# Changing a nanobody against a DUF2171 domain protein

The target was a DUF2171 domain-containing protein from a Chloroflexota bacterium: MTDLRAGWVVLGNDGRRLGSIREVSQNYVLVSTGPFSGDLHVPASAIANIEHELVHLNIATRDAESMGWEQPPRGEDVLESNEPDLHRHV

The starting nanobody, numbered sequentially along its chain, was: QVQLVESGGGLVQAGGSLRLSCAASGRTSSIFLMGWFRQAQGKEREFVATIFWSSGFPYYTNSVKGRFTISRDDATNTVYLQMNSLKPEDTAIYYCAALSRSNINDVFAPEYYSYWGQGTQVTVSS

In silico complex, binder last:
Amino acid sequence: MTDLRAGWVVLGNDGRRLGSIREVSQNYVLVSTGPFSGDLHVPASAIANIEHELVHLNIATRDAESMGWEQPPRGEDVLESNEPDLHRHV
Amino acid sequence: QVQLVESGGGLVQAGGSLRLSCAASGRTSSIFLMGWFRQAQGKEREFVATIFWSSGFPYYTNSVKGRFTISRDDATNTVYLQMNSLKPEDTAIYYCAALSRSNINDVFAPEYYSYWGQGTQVTVSS
Repeated sequence: MTDLRAGWVVLGNDGRRLGSIREVSQNYVLVSTGPFSGDLHVPASAIANIEHELVHLNIATRDAESMGWEQPPRGEDVLESNEPDLHRHV
Repeated sequence: QVQLVESGGGLVQAGGSLRLSCAASGRTSSIFLMGWFRQAQGKEREFVATIFWSSGFPYYTNSVKGRFTISRDDATNTVYLQMNSLKPEDTAIYYCAALSRSNINDVFAPEYYSYWGQGTQVTVSS
């Protein structure tokens, strides 16, 4: 997911907005779902397609909130923190 | 700024097929997505299908999935709706719609589409 950026819209495959990217990580994107909702850690495996300023998911928005994405993906958050330096100050 | 012209509507028996076309003209470089809505007599306009212009990524309402296919031709700025296995409940005026902005909440909601065609009648007889 080489071109993802904060602020991009995330759509479920039911055509509805899930939210906007807050933060891009190596194996997930953090998605803000609204001012009164918690963020979701959307795994890279749930991304079906990417276009300019938009991400399409392979699941419906109505289902995304029941996938347990309130927590980061377990196996991708290793201790070394030697993920590529994702210092995205923009 | 963008004009949309539909064609291909008509009368067809149940189980039959039609292909609708929608040609865009004017400031077409600003189009972000194009699609189809339909309105049956006495009902509100409802989403059918849309396609994102740059990626070709499609969305369909559930009742048409597997029967309708939306596609685009970049060279002619035209969107097609191939309608197979038509049913009487598909009878409606079909409207082409386009959105030139990237601020998207719900691609199924007609209020977010900026440009509309005049409509083409599709009638499916039993």

None of these binders was made or tested in a lab, so every structure and every effect on binding is a prediction.

The first variant combined Y59T in the binder's CDR2 loop with I104F in CDR3, and it ranked lower than the starting design. Tyr59 had rested against target Leu11, Asn13, Asp14, Gly15 and His56, forming hydrogen bonds to His56 and the Gly12 backbone. Ile104 had touched target Leu11 and Leu54. The variant could not be placed confidently, leaving its new contacts unknown, but threonine was probably too short to cover the tyrosine's patch.

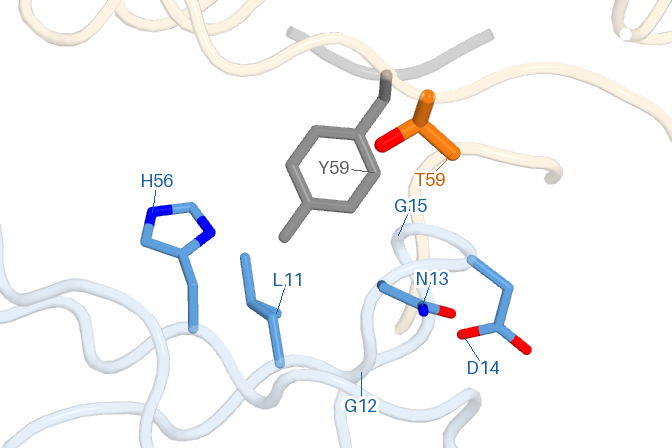
Y59T, with the old side chain in gray, the new one in orange, and target Leu11 through Gly15 and His56 in blue. These views use one predicted model apiece and draw its polar contacts as dashes; some don't hold up in repeat predictions, and the text doesn't count them.

Pairing S102N with I104V, both in CDR3, was predicted to weaken binding. Ser102 had only grazed target Glu53, while Ile104 lay against the target's leucines. No reliable pose emerged. Valine is one carbon smaller than isoleucine and may have covered that hydrophobic spot less well, although the asparagine could also have been responsible.

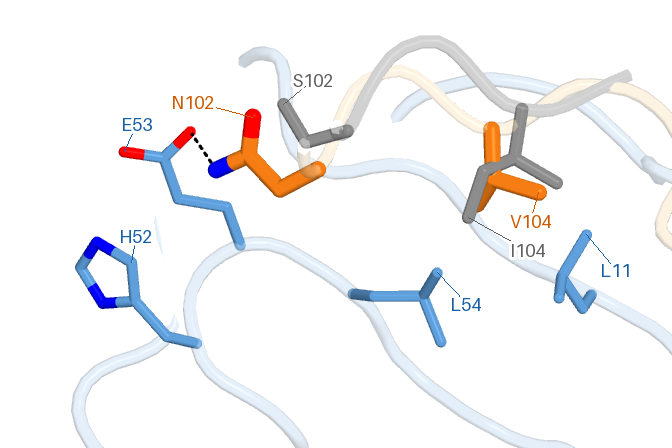
I104V and S102N beside target Leu11, His52, Glu53 and Leu54.

With F57T and Y59H in CDR2, predicted affinity fell. Phe57 had lain across target Ala48, Asn49 and His56, sharing the histidine with the binder's Tyr59. Both large rings gave way to smaller, more polar groups, which probably covered less of the target's strands, and the binder's position became uncertain.

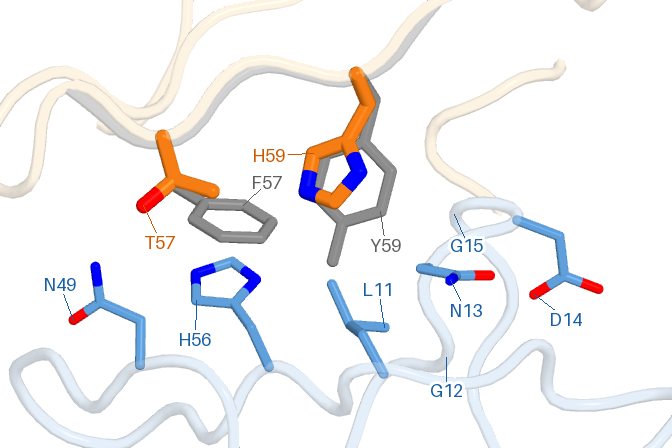
Y59H and F57T, overlaid on the earlier pose, near target Leu11, Gly15, Asn49 and His56.

A variant carrying F52K and Y59H was expected to be a weaker binder than the start. Phe52, also in CDR2, had sat among target Leu11, Glu51, Leu54 and His56. Lysine could in principle pair with the glutamate, but no dependable complex supported that. A flexible, charged chain was probably a poor substitute for a flat ring beside leucines.

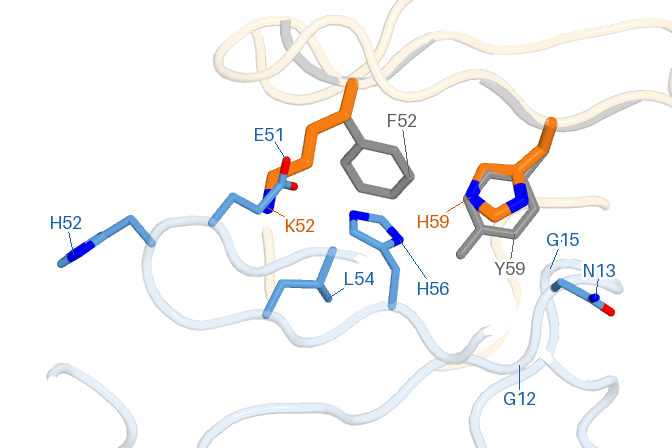
Y59H and F52K on the earlier pose, with target Gly15, Glu51, Leu54 and His56.

Putting isoleucine at both positions, F52I and Y59I, was predicted to be harmful. The rings had both met target Leu11 and His56, and without them the binder had no clear placement. Hydrophobicity alone apparently was not enough, since branched isoleucine offers neither a flat face nor tyrosine's hydroxyl.

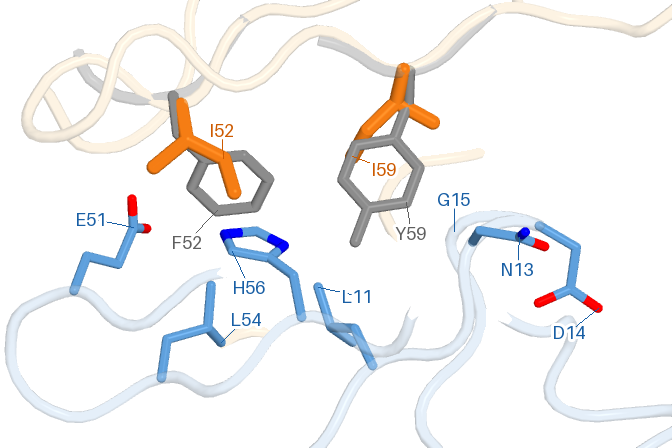
Y59I and F52I superimposed on the earlier pose, near target Leu11, Glu51, Leu54 and His56.

The CDR3 changes L99E and F108N ranked far higher than the start. Phe108 had leaned on Asp14 and Gly15 in a target loop, whereas Asn108 formed a hydrogen bond to the Asp14 backbone. A small amide plausibly suited this polar loop better than a greasy ring. Position 99 made no lasting target contact before or after, though it may have helped indirectly. Both changes were carried forward.

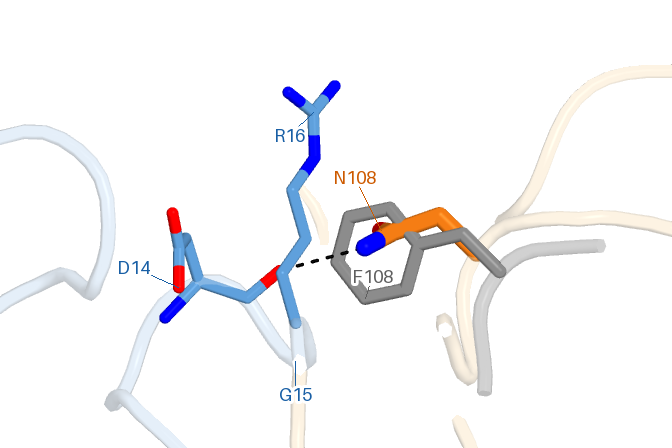
F108N beside target Asp14, Gly15 and Arg16.

Adding I31L in CDR1 and D106Y in CDR3 made predicted affinity fall sharply from the best design so far. Ile31 had no steady contact with the target, while Asp106 had lain against target Arg16 and formed a salt bridge with it. The variant's pose was unresolved. A bulky tyrosine may have fitted badly beside this loop, but its effect could not be separated from that of Leu31.

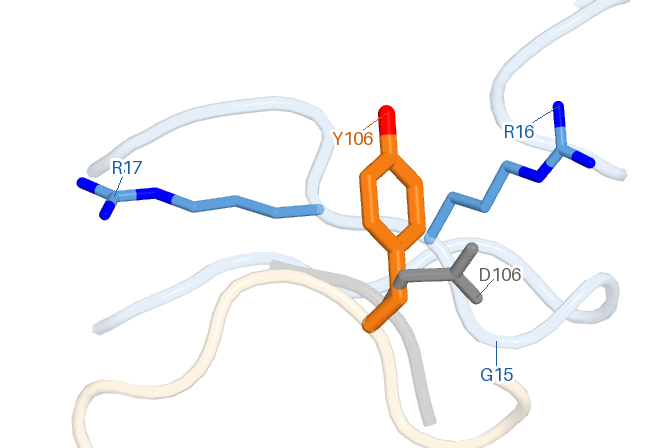
D106Y laid onto the earlier pose, with target Gly15, Arg16 and Arg17.

Together, D106S and N108Q were predicted to be harmless, ranking about level with the best design so far. Ser106 lost the salt bridge and only brushed target Gly15 and Arg16, while Gln108 kept the hydrogen bond to the target's Asp14 backbone. Elsewhere, binder Phe32 and the backbones of Ser54 and Ser55 gained contacts with target Glu51, although Ser55 stopped nestling against it and Tyr59 lost its bond to target Gly12. The salt bridge thus seemed dispensable, or at least replaceable. Neither change was kept.

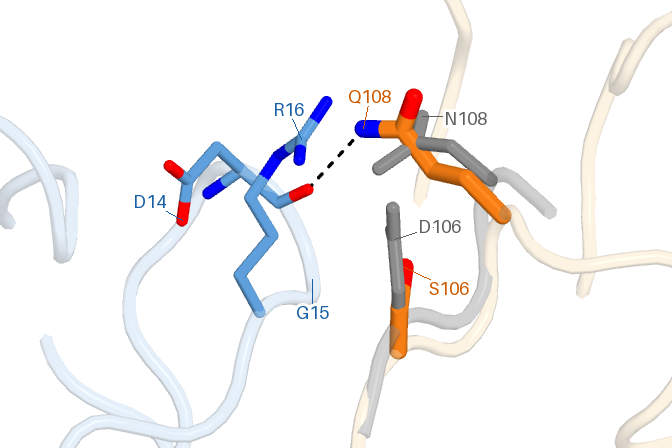
N108Q and D106S next to target Asp14, Gly15 and Arg16.

The combination of F52Y and I104V was expected to be a much weaker binder. It added a hydroxyl to the ring lying among target Leu11, Glu51, Leu54 and His56, and trimmed a side chain that touched Leu11. No trustworthy arrangement was found. That such modest changes cost so much suggested a close fit at one or both sites.

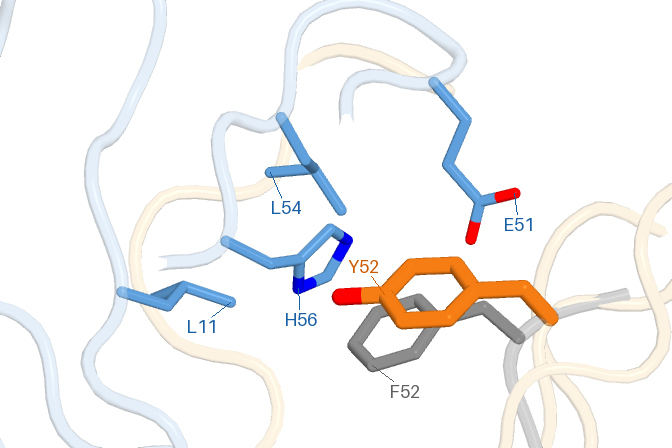
F52Y among target Leu11, Glu51, Leu54 and His56.

Next came F57Y, Y59N and N105D, which ranked far lower. Asn105 in CDR3 had bonded to target Arg17 through the backbones of both residues, a link aspartate could in principle retain, and Tyr57 still offered a ring for target Ala48, Asn49 and His56. Losing the broad contact of Tyr59 was therefore the likeliest cause, though the modelled complex was too uncertain to confirm it.

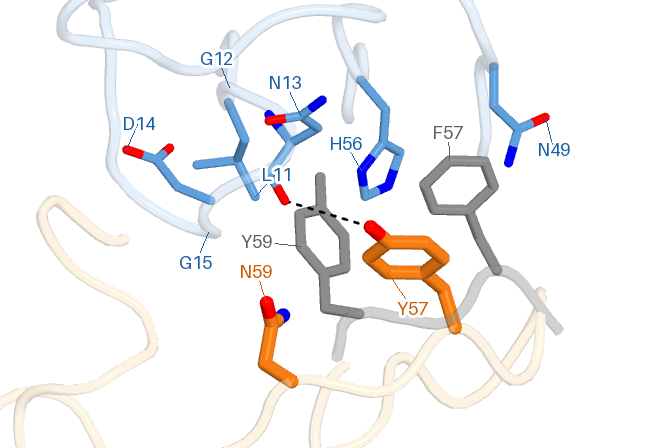
Y59N and F57Y with target Leu11 through Gly15, Asn49 and His56.

S55D with I104V was predicted to weaken binding greatly. Ser55 in CDR2 had touched target Glu51 and hydrogen-bonded to it, so an aspartate there probably brought like charges together. Valine also shortened the side chain that had reached target Leu11. The binder found no convincing position, and either change could have been to blame.

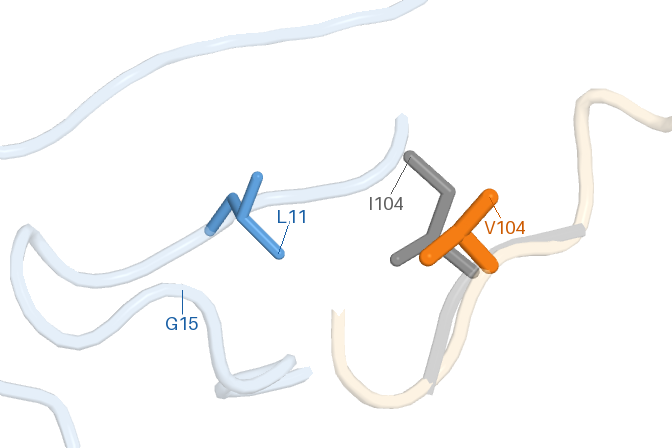
I104V overlaid on the earlier pose, beside target Leu11 and Gly15.

With W53K and S54G in CDR2, predicted affinity rose. Neither old residue had held a steady target contact. Lys53 made none either, and Gly54 merely skimmed target Glu51. Around them, however, binder Phe32 settled against Glu51, Ser55 exchanged its close packing on Glu51 for a backbone hydrogen bond, and Ile104 reached target Leu54. Glycine's flexibility may have let the loop adjust, or lysine's charge may have suited the acidic surface nearby. This became the best design so far.

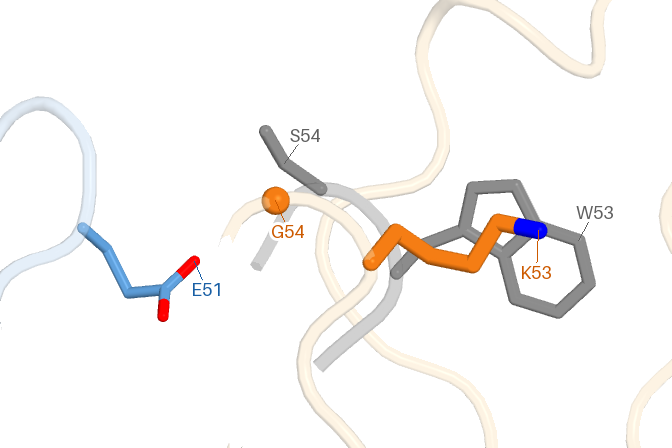
S54G and W53K with target Glu51.

A variant with F32Q, S55R and D106Y ranked far below that design. Phe32 in CDR1 had covered target Glu51 and Leu54, Ser55 had hydrogen-bonded to Glu51, and Asp106 by now made only glancing contact with target Gly15 and Arg16. The new contacts could not be established. Glutamine removed a hydrophobic ring, and arginine, despite a charge complementary to Glu51, may have been too long for the serine's place.

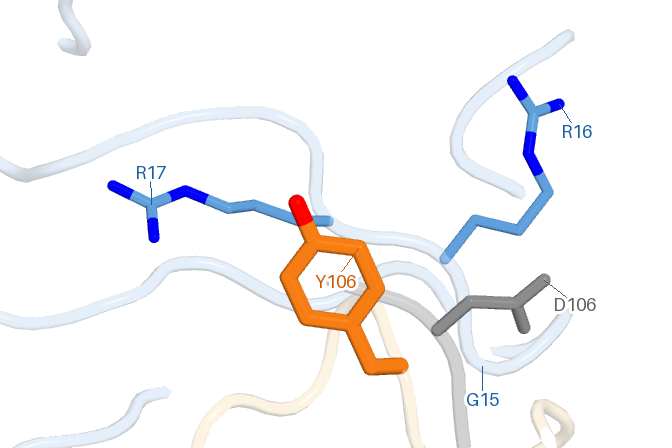
D106Y placed on the earlier pose, near target Gly15, Arg16 and Arg17.

L33A in CDR1, together with N105E and V107L in CDR3, was predicted to strengthen binding. Glu105 preserved the backbone hydrogen bond to target Arg17 and added a salt bridge with it. Leu107, like the valine before it, lay against target Gly15 and bonded to its backbone. Position 33 had no stable target contact in either form, and binder Tyr59 lost its bond to target Gly12. The new charge pair was a plausible source of the gain, though no variant isolated it. All three changes were kept.

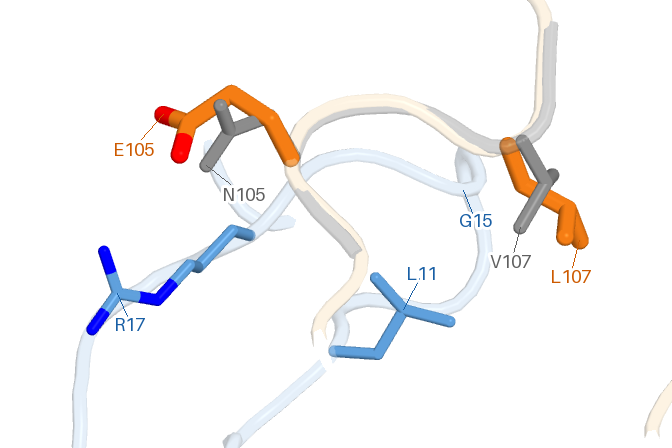
N105E and V107L beside target Leu11, Gly15 and Arg17.

After F52E, S55Y and L107H, predicted affinity fell steeply. Phe52 had rested on target Glu51 and His56, so glutamate replaced a ring with a charge likely to repel Glu51. Tyrosine may have crowded the spot where Ser55 bonded to that same residue, and histidine put a polar ring where Leu107 had met target Gly15. The prediction gave no firm binding mode.

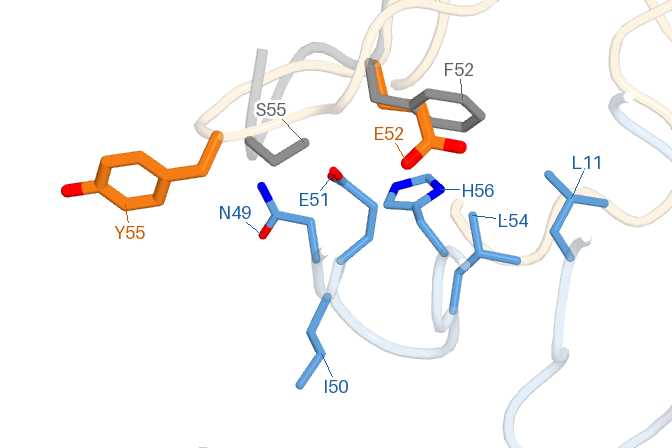
S55Y and F52E on the earlier pose, with target Asn49, Glu51, Leu54 and His56.

The pair F52I and Y59D was predicted to be very harmful. It removed the ring against target Glu51 and His56, along with the tyrosine spanning target Leu11, Asn13, Gly15 and His56, and left the binder's placement in doubt. Aspartate was probably too short to span that patch, and its charge may have been unwelcome near target Asp14.

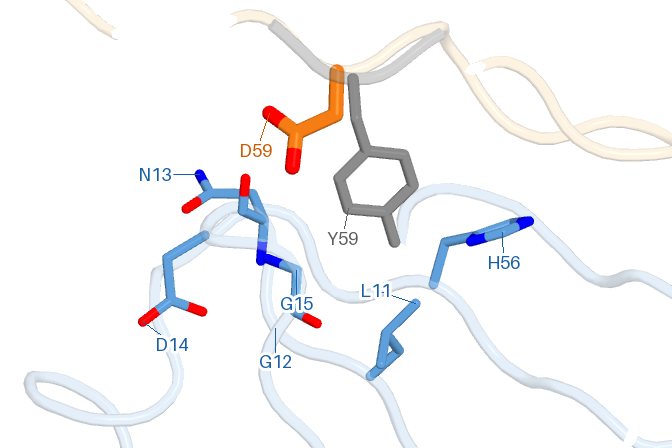
Y59D superimposed on the earlier pose, with target Leu11 through Gly15 and His56.

Changing CDR3 with S102Q, N103T and L107D gave a variant that ranked far lower. In the best design so far, Ser102 had hydrogen-bonded to target Glu53, Asn103 had lightly touched target Val9, and Leu107 had lain on target Gly15. No credible pose remained. Aspartate may have been costly to bury against the loop, and glutamine may have overshot the serine's hydrogen bond.

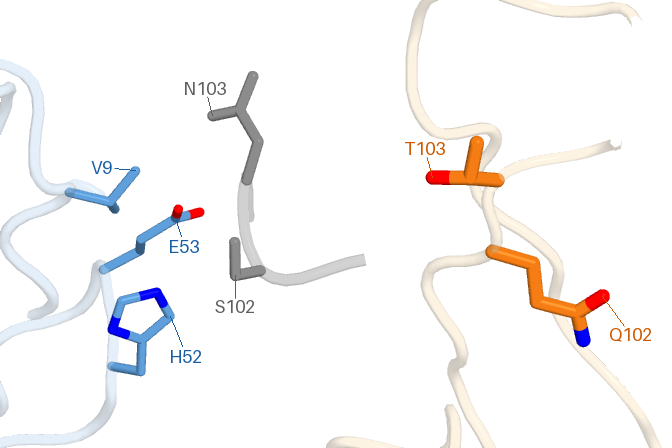
S102Q and N103T laid onto the earlier pose, near target Val9, His52 and Glu53.

With F57G and I104L, the nanobody was expected to be a far weaker binder. Glycine removed the side chain that had covered target Ala48, Asn49 and His56, and probably loosened CDR2. Leucine kept the size of Ile104 but moved its branch point, possibly spoiling the fit against target Leu11 and Leu54. The resulting structure was too uncertain to distinguish these effects.

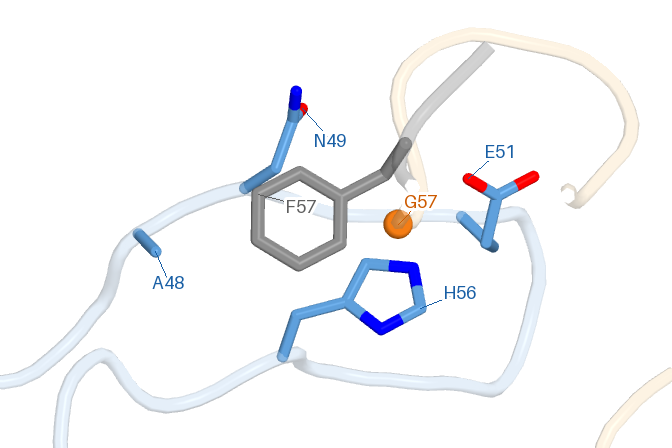
F57G overlaid on the earlier pose, with target Ala48, Asn49, Glu51 and His56.

The best design overall carried L33A, W53K, S54G, L99E, N105E, V107L and F108N. It ranked far higher than the start and had a confidently predicted interface. Its sequence was: QVQLVESGGGLVQAGGSLRLSCAASGRTSSIFAMGWFRQAQGKEREFVATIFKGSGFPYYTNSVKGRFTISRDDATNTVYLQMNSLKPEDTAIYYCAAESRSNIEDLNAPEYYSYWGQGTQVTVSS

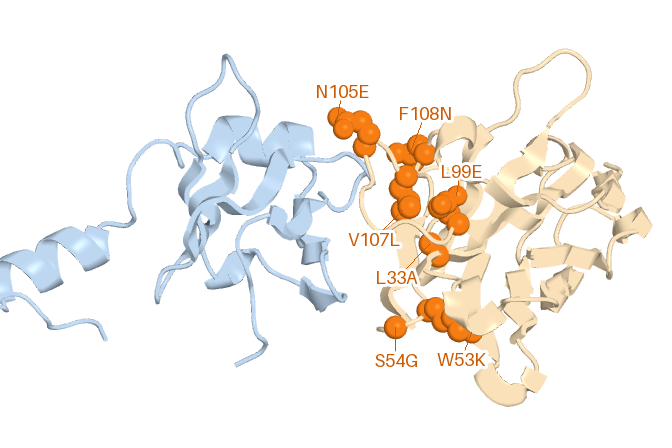
The whole final complex, with the target in pale blue, the binder in pale orange and side chains that differ from the start as orange spheres.

Against the target's strands, the predictions favored aromatic and hydrophobic side chains. Binder Phe32, Phe52, Phe57 and Tyr59 covered the surface around target Leu11, Asn49, Glu51, Leu54 and His56, with Tyr59 also hydrogen-bonding to His56, and Ile104 lay on the leucines. Small serines at binder positions 55 and 102 supplied hydrogen bonds to target Glu51 and Glu53. Binder Lys53 and Gly54 were favored as a pair, while Ala33 and Glu99 arrived in improved variants without contacts that explained any role.

Along the target loop from Asp14 to Arg17, the predictions favored backbone pairing through binder positions 105 and 107, with a glutamate at 105 to meet Arg17, valine or leucine at 107, and an amide at 108 for the Asp14 backbone. Position 106 appeared to accept either aspartate or serine.

The predictions disfavored every variant that replaced binder Phe32, Phe52, Phe57, Tyr59 or Ile104, even with a close relative. They also went against larger or charged residues at 55, amides at 102, tyrosine at 106, and histidine or aspartate at 107. Because changes always came in groups, these preferences were inferred from combinations, and they were best supported where a position was changed repeatedly.